# Reading a minibinder interface on a Flavobacterium lipocalin-like protein

The target, a lipocalin-like domain-containing protein from Flavobacterium, or possibly one domain of it: MKYIFIIPTLIFVVSCKNAEPKIEPKELIGSWKMRDVIDQTGQNATEKTTFYKDSVVVEMFANKKLAQRFSTQYKFDTVKNVIHYEFEKQKLNLKILKLTKSEMEVQSPTEKKPIRLIRAE

The starting minibinder, 89 residues long: QILRRYRKFIFLELEGGEIIFAGRAEAEDGTVYLVYFSSADPDGKFNPVPFASKKEAEEIWKKLVEIAKKNSDEALKYLEEVVEKLRSQ

The two are predicted to dock like this:
């Protein structure tokens, strides 16, 4: 968020319901796939993320062929439900908004819209 | 969500089946970076290279995409020439 301070009179309501939904680290384990996107030359592309106990592997596919693979360590903040990992010296802090057996919805601070991931094999 | 970070990206499928990723990203200070996975670096490290300006970034990226639509091996050759030029500054 940029430092555009608009209002000294801004009022917000904080909901003080229960703490964040409880997500156990084991629920993250496995592979999750984002919706396919199109690259600048029209090729179909996707990204698969696989969580292990302490590491995460990200694989990029172009036209269903493996194009790149990266791995790194991650930490899961079970209080705030945030996944922390680093890629290319950049910290990624993904807030989990929804987690079911088949679906994960995450919010990156650099994106306006949440990203929906579907559990993959 | 790495693909979403590179608002513009391409994949180059080379003769022989190897696939090269090339992307461009903008840092918070407005600097535009070119990133690609070199086949000479099998560990998959990205080595971002800054463009001198946003105008240069747009011109080079447009040309790269135009070449890539016709011939991926030539696009990689152009990409590597650009990276070498940018790093020599």
């Amino acid at each position: 968020m940029k430092y555009i301070f608009i209002i000294p009179t801004l009022i917000f309501v904080v909901s003080c319901k229960n703490a964040e939904p409880k997500i156990e680290p084991k629920e993250l384990i496995g592979s999750w796939k984002m919706r396919d996107v199109i690259d600048q030359t029209g090729q179909n592309a996707t990204e698969k993320t696989t969580f292990y106990k302490d590491s995460v592997v990200v694989e990029m596919f172009a036209n269903k062929k493996l194009a790149q693979r990266f791995s790194t360590q991650y930490k899961f903040d079970t209080v705030k439900n945030v996944i922390h990992y680093e890629f290319e010296k950049q910290k990624l802090n993904l807030k989990i908004l929804k987690l079911t057996k088949s679906e994960m919805e995450v919010q990156s601070p650099t994106e306006k819209k949440p990203i929906r991931l579907i559990r993959a094999e | 969500q790495i693909l979403r970070r590179y608002r513009k990206f391409i994949f180059l499928e080379l003769e022989g089946g190897e696939i090269i990723f090339a992307g461009r990203a903008e840092a918070e200070d407005g600097t535009v970076y070119l990133v690609y996975f070199s086949s000479a670096d099998p560990d998959g490290k990205f080595n971002p290279v800054p463009f001198a300006s946003k105008k240069e970034a747009e011109e080079i990226w447009k040309k790269l995409v135009e070449i890539a639509k016709k011939n991926s091996d030539e696009a990689l050759k152009y990409l590597e020439e650009v990276v070498e030029k940018l790093r020599s500054q």

The site lies mostly on the target's strands. The binder's N-terminal loop meets target E47 and nonpolar residues including M60, F87 and I115, while its first strand runs beside target D39 and Q40.

All structures and binding effects here are computed estimates that only experiments could confirm. Each step edits the running best, initially the starting design, and edits carry forward only when they improve on it.

## I2->E

Binder I2, in the N-terminal loop, rests against target V58, M60 and F87 and makes a backbone hydrogen bond to E47. What does glutamate do here?

The edit is computed to be unfavorable. E2 keeps that bond, touches target E47 and F70, and hydrogen bonds to Y85. This probably fails to repay the lost hydrophobic packing and the cost of bringing two acids together.

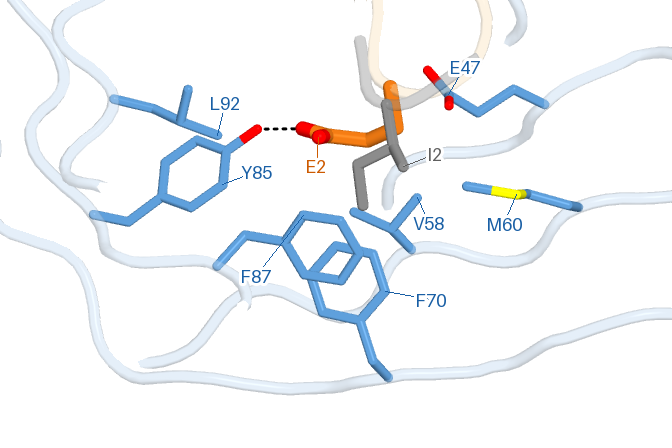
I2->E near target E47, M60, Y85 and F87, with the old side chain gray, the new one orange and target residues blue. Throughout, dashed lines are the polar contacts of just the one model drawn; some don't hold up in repeat predictions, and the text doesn't count them.

## I2->E and L3->A

Next door, binder L3 lies against target T46, E47 and M60. What if it shrinks to alanine while I2 becomes glutamate?

Predicted affinity is lower. Neither new residue holds a steady contact, and the binder shifts position, suggesting that the original hydrophobic pair anchors the loop.

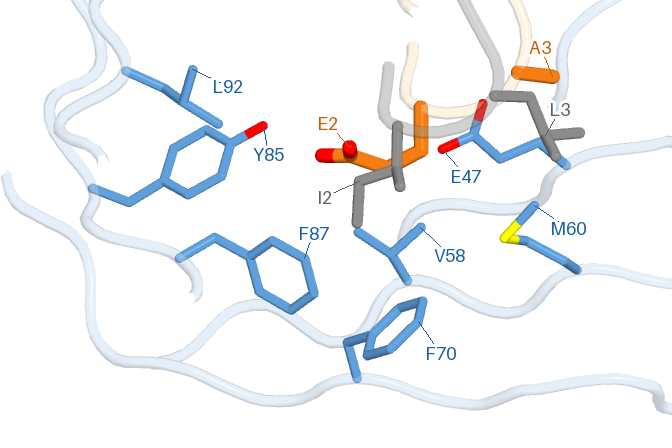
I2->E and L3->A near target E47, M60 and F87.

## I2->K and R4->M

Binder R4, in the same loop, touches target I115. How does methionine fare there, with lysine taking I2's place beside target M60?

The pair is predicted to diminish binding severely. No reliable bound arrangement emerges, so contacts cannot explain the loss or divide the blame.

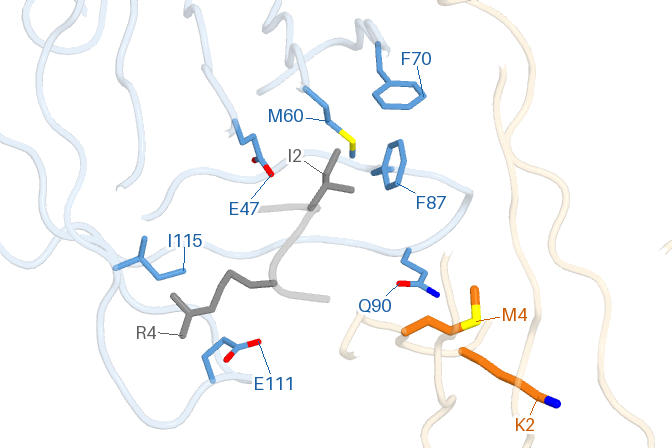
I2->K and R4->M laid onto the earlier design's pose, near target E47, M60 and I115.

## L3->Y

Can tyrosine take over binder L3's packing against target T46, E47 and M60?

The swap is predicted to be harmful. Y3 still touches target T46 and M60 but loses both packing and a backbone hydrogen bond with E47. The larger ring may seat the loop less well.

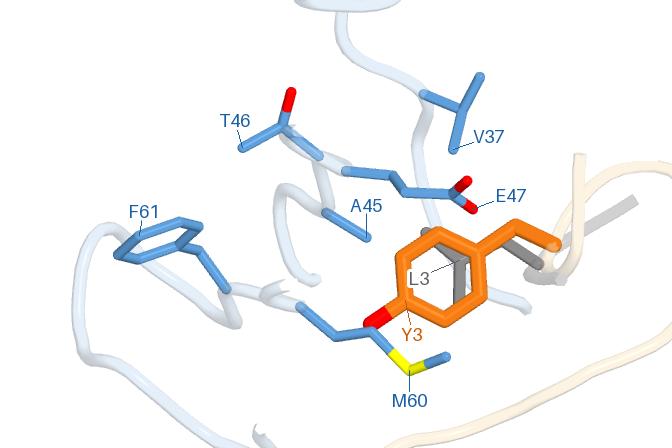
L3->Y near target T46, E47 and M60.

## Q1->M and I2->L

Binder Q1 sits on target I115 and L117, and I2 on V58, M60 and F87. What follows when they become methionine and leucine?

Together the edits are predicted to boost binding, and both enter the running best. M1 keeps glutamine's partners, while L2 trades target V58 for F70. Methionine plausibly suits its nonpolar neighbors, and leucine's branching may fit better, but neither edit can be credited alone.

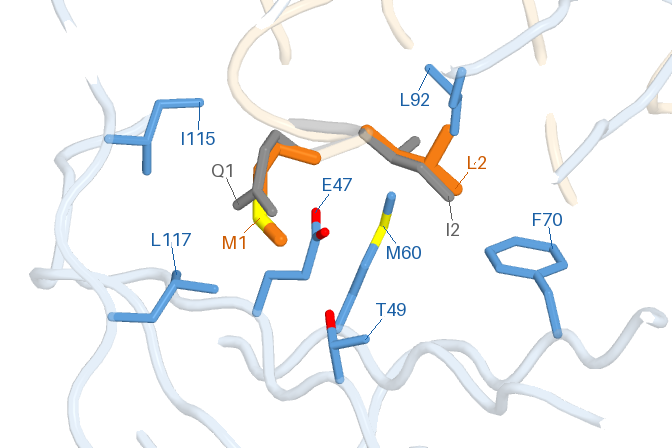
Q1->M and I2->L near target M60, F70, I115 and L117.

## M1->Y

With binder M1 now on target I115 and L117, how does a ring compare?

Predicted affinity is lower with tyrosine. Y1 leaves target L117, reaches L92 and L94, and hydrogen bonds to S108 and, through backbone, E47. Binder E13 also stops packing against target K65. Perhaps flexible methionine fits with less strain.

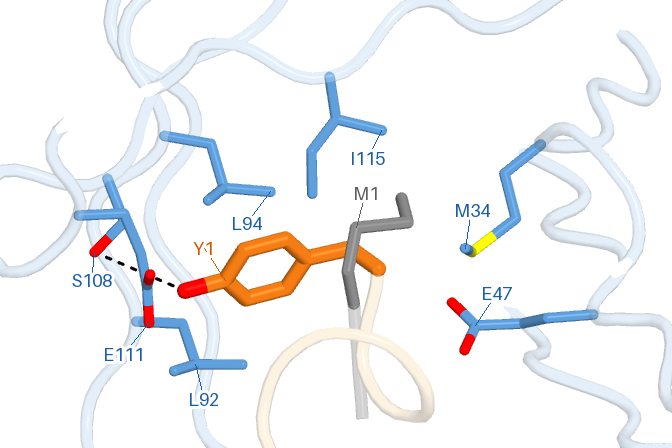
M1->Y near target E47, L92, L94, S108 and I115.

## I19->V

On the binder's second strand, I19 touches target K65 and A67 and makes a backbone hydrogen bond to Q68. Does removing one carbon matter?

The trim is computed to be unfavorable. V19 keeps both packing partners but loses the bond, although binder P42 gains one to target Q68. The smaller side chain may let the strand settle differently.

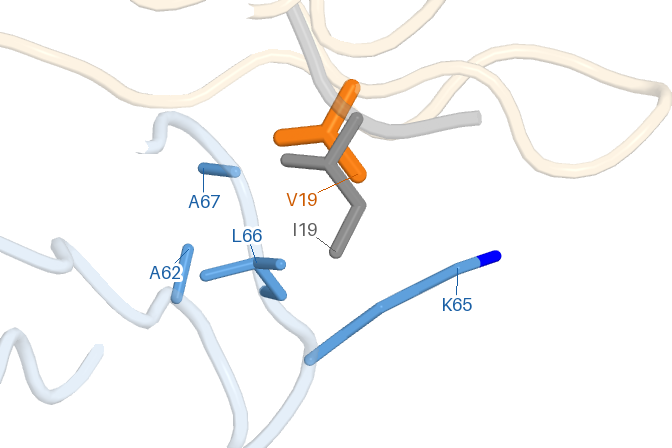
I19->V near target A62, K65 and A67.

## P48->F

Binder P48, on the fourth strand, has no lasting contact with the target. What happens with phenylalanine in its place?

Predicted affinity is much higher, and F48 joins M1 and L2 in the running best. The ring lies against target E88 and Q90. Binder L2 and Y6 also gain contacts with Q90, and R5 bonds to the backbone of target K91, though binder L2 leaves target F70 and binder F21 leaves target M60. The ring likely covers unused surface and helps organize its surroundings.

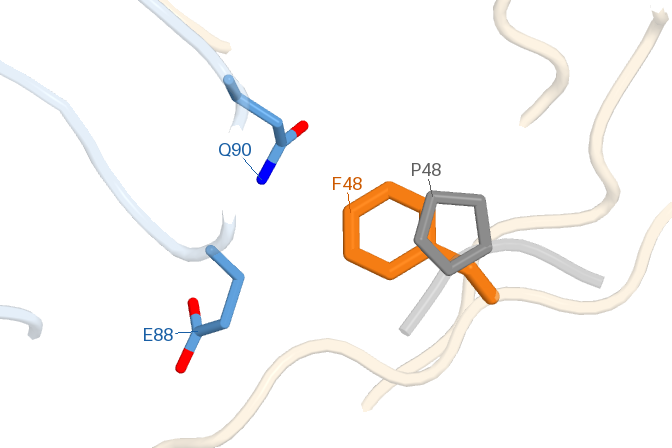
P48->F near target E88 and Q90.

## K8->R and F11->L

On the binder's first strand, K8 touches target Q40, and F11 covers A45, A62 and A67. Are arginine and leucine equivalent substitutes?

The combination is predicted to be very harmful. R8 still touches target Q40. L11 keeps the backbone bonds to target D39 and Q43 but leaves A45 and A67. Lost aromatic coverage of these alanines is a plausible cause, though neither edit is isolated.

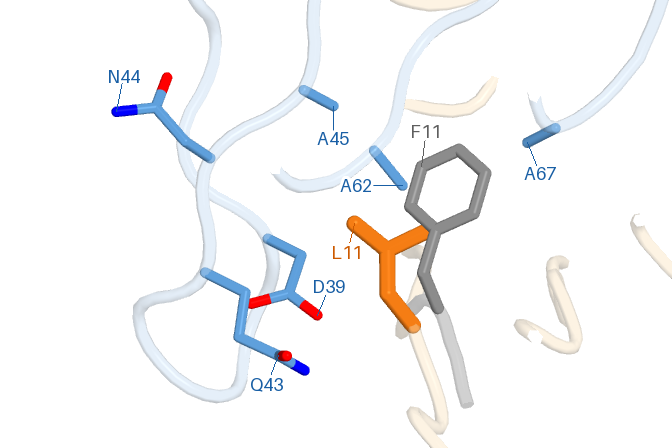
F11->L near target D39, Q43, A45, A62 and A67.

## F9->M and E13->T

Along that strand, binder F9 contacts target V37, D39 and A45, while E13 forms a salt bridge with K65. What do methionine and threonine bring?

They are computed to be strongly unfavorable. M9 retains backbone pairing with target Q40 but packs only against V37. T13 exchanges the salt bridge for a hydrogen bond to target Q43. Either loss could be responsible.

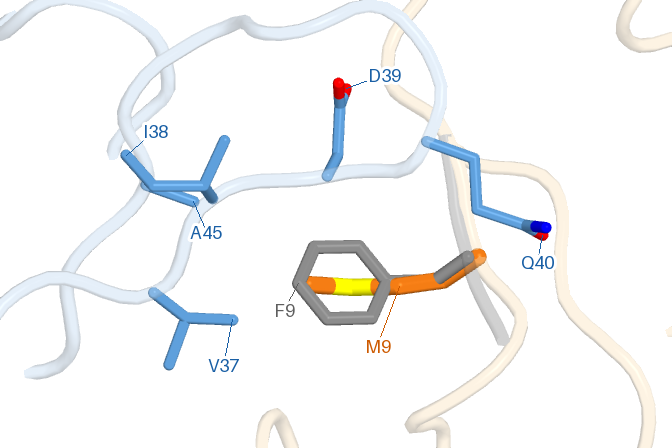
F9->M near target V37, D39, Q40 and A45.

## L2->E and I19->V

Binder L2 now nestles among target M60, F87, Q90 and L92, and I19 still meets K65 and A67. How do glutamate and valine fare in this setting?

Predicted affinity is far lower. V19 keeps its partners, but E2 holds only the backbone bond to target E47. Lost hydrophobic anchoring probably matters, although valine was also a setback alone.

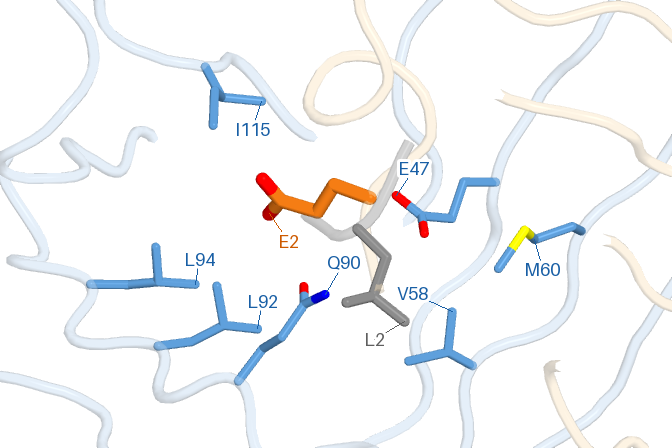
L2->E near target E47, M60, Q90 and L92.

## F46->Y

Binder F46 reaches from a loop to target M60, F70, F87 and E88. What does an added hydroxyl do?

It is predicted to diminish binding sharply. Y46 gains target Q68 but loses M60 and F70, and binder L2, R5 and Y6 lose contacts around target Q90 and K91. The polar group may draw the ring off this hydrophobic patch.

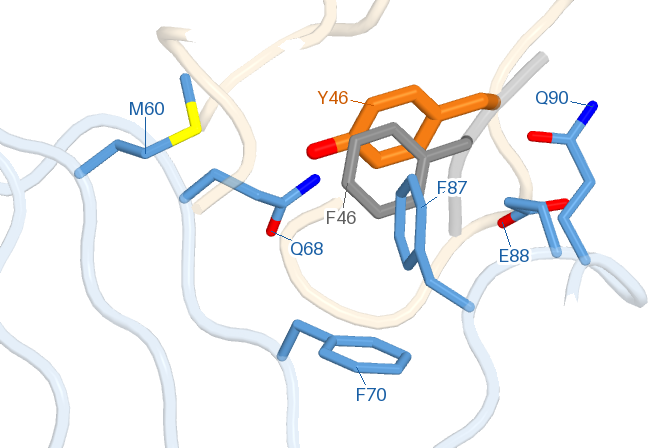
F46->Y near target M60, Q68, F70 and F87.

## E13->Y and F48->Y

Binder E13 pairs with target K65, and F48 rests on E88 and Q90. What if both become tyrosine?

This is computed to be highly unfavorable. Y13 finds target Q43, A62 and N63, hydrogen bonding to the last, but gives up the salt bridge. Y48 only grazes the target. Lost charge pairing, looser packing or both may be to blame.

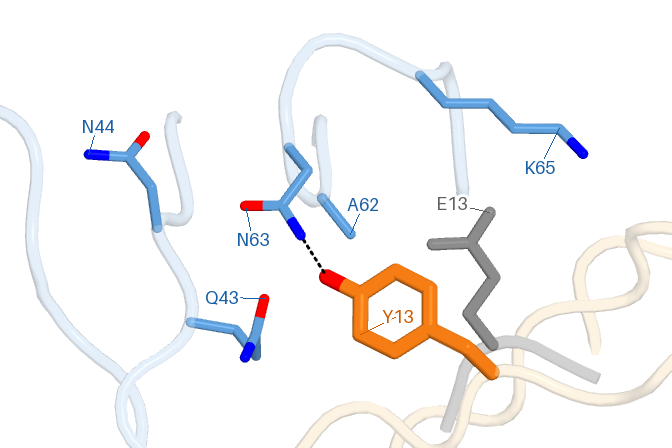
E13->Y near target Q43, A62, N63 and K65.

## G44->E

Binder G44, in a loop, just brushes target Q68, R69, F70 and E88. How does an acid do near that arginine?

The edit is predicted to be very harmful. E44 stays equally peripheral, so its contacts do not explain the result. Elsewhere, losses include binder D41's backbone bond to target Q68. The loop may need a conformation that favors glycine.

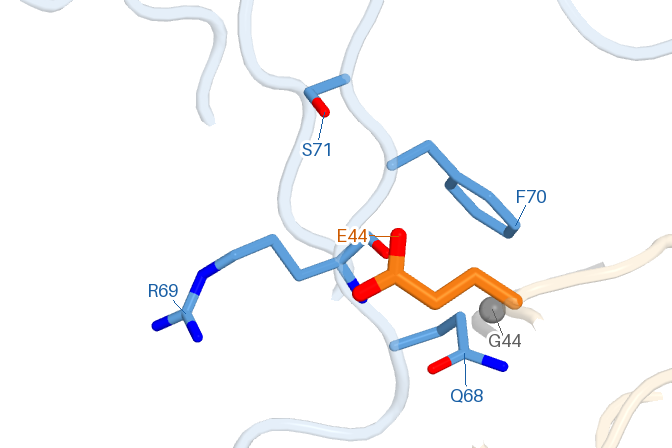
G44->E near target Q68, R69 and F70.

## L3->F

Binder L3 now touches target M34, A45, T46, E47 and M60. What about a ring without tyrosine's hydroxyl?

Predicted affinity is much lower. F3 keeps most partners, trading target M34 for V37, but binder L2 loses target F87, Q90 and L92. The added bulk seems to unseat its neighbor.

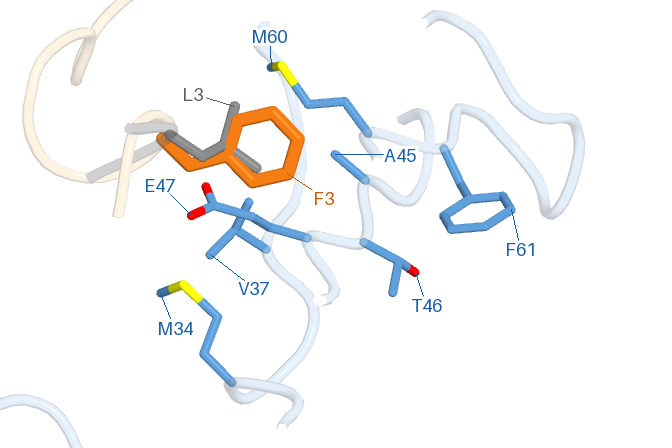
L3->F near target M34, V37, E47 and M60.

## L2->Y

How does tyrosine fare in binder L2's place among target M60, F87, Q90 and L92?

It is predicted to diminish binding. Y2 adds packing with target V58, F70 and Y85 and hydrogen bonds to the backbones of F87 and Q90, while no longer packing against F87. These richer contacts leave the result unexplained; crowding or the cost of burying a hydroxyl may outweigh them.

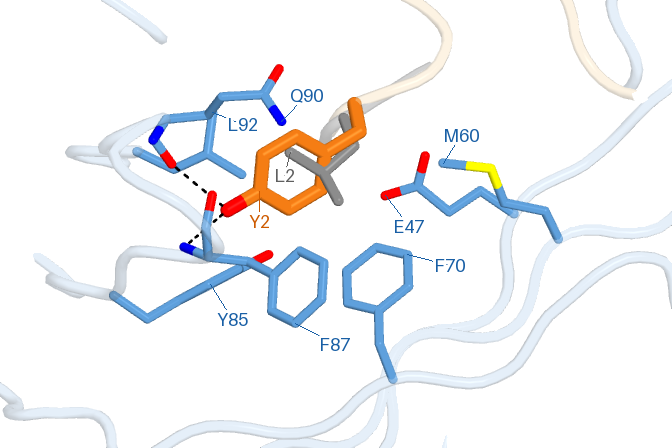
L2->Y near target M60, F70, Y85, F87 and Q90.

## What this target wants

The best design overall carries Q1->M, I2->L and P48->F, and its predicted affinity is far higher than the start's.

Its sequence: MLLRRYRKFIFLELEGGEIIFAGRAEAEDGTVYLVYFSSADPDGKFNFVPFASKKEAEEIWKKLVEIAKKNSDEALKYLEEVVEKLRSQ

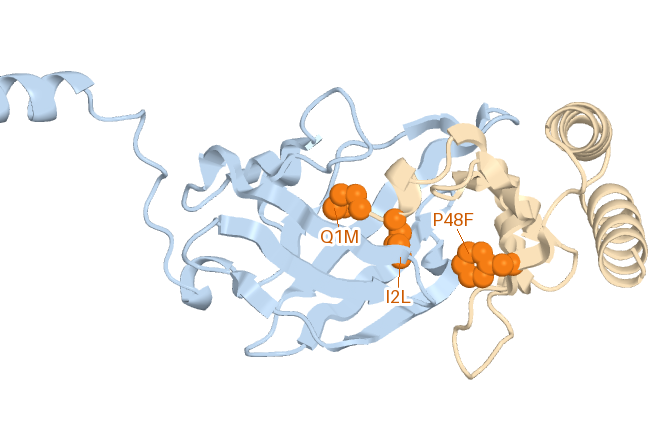
The final complex, target pale blue and binder pale orange, with the side chains from Q1->M, I2->L and P48->F as orange spheres.

The predictions favor a nonpolar, nonaromatic N-terminus: binder M1 on target I115 and L117, and L2 and L3 around target M60, with backbone bonds to E47. They also favor phenylalanine at binder 46, against target M60, F70 and F87, and at 48, against E88 and Q90. Isoleucine is preferred to valine at binder 19, and glycine to glutamate at 44.

On the binder's first strand, where the evidence comes from paired edits, the predictions support keeping F9 and F11 over the target's small hydrophobic residues and an acid at 13 facing target K65.

They argue against charge at binder position 2, rings at positions 1 to 3, and a hydroxyl on F46. On this surface, extra modelled hydrogen bonds often fail to make up for disturbing a well-fitted hydrophobic side chain.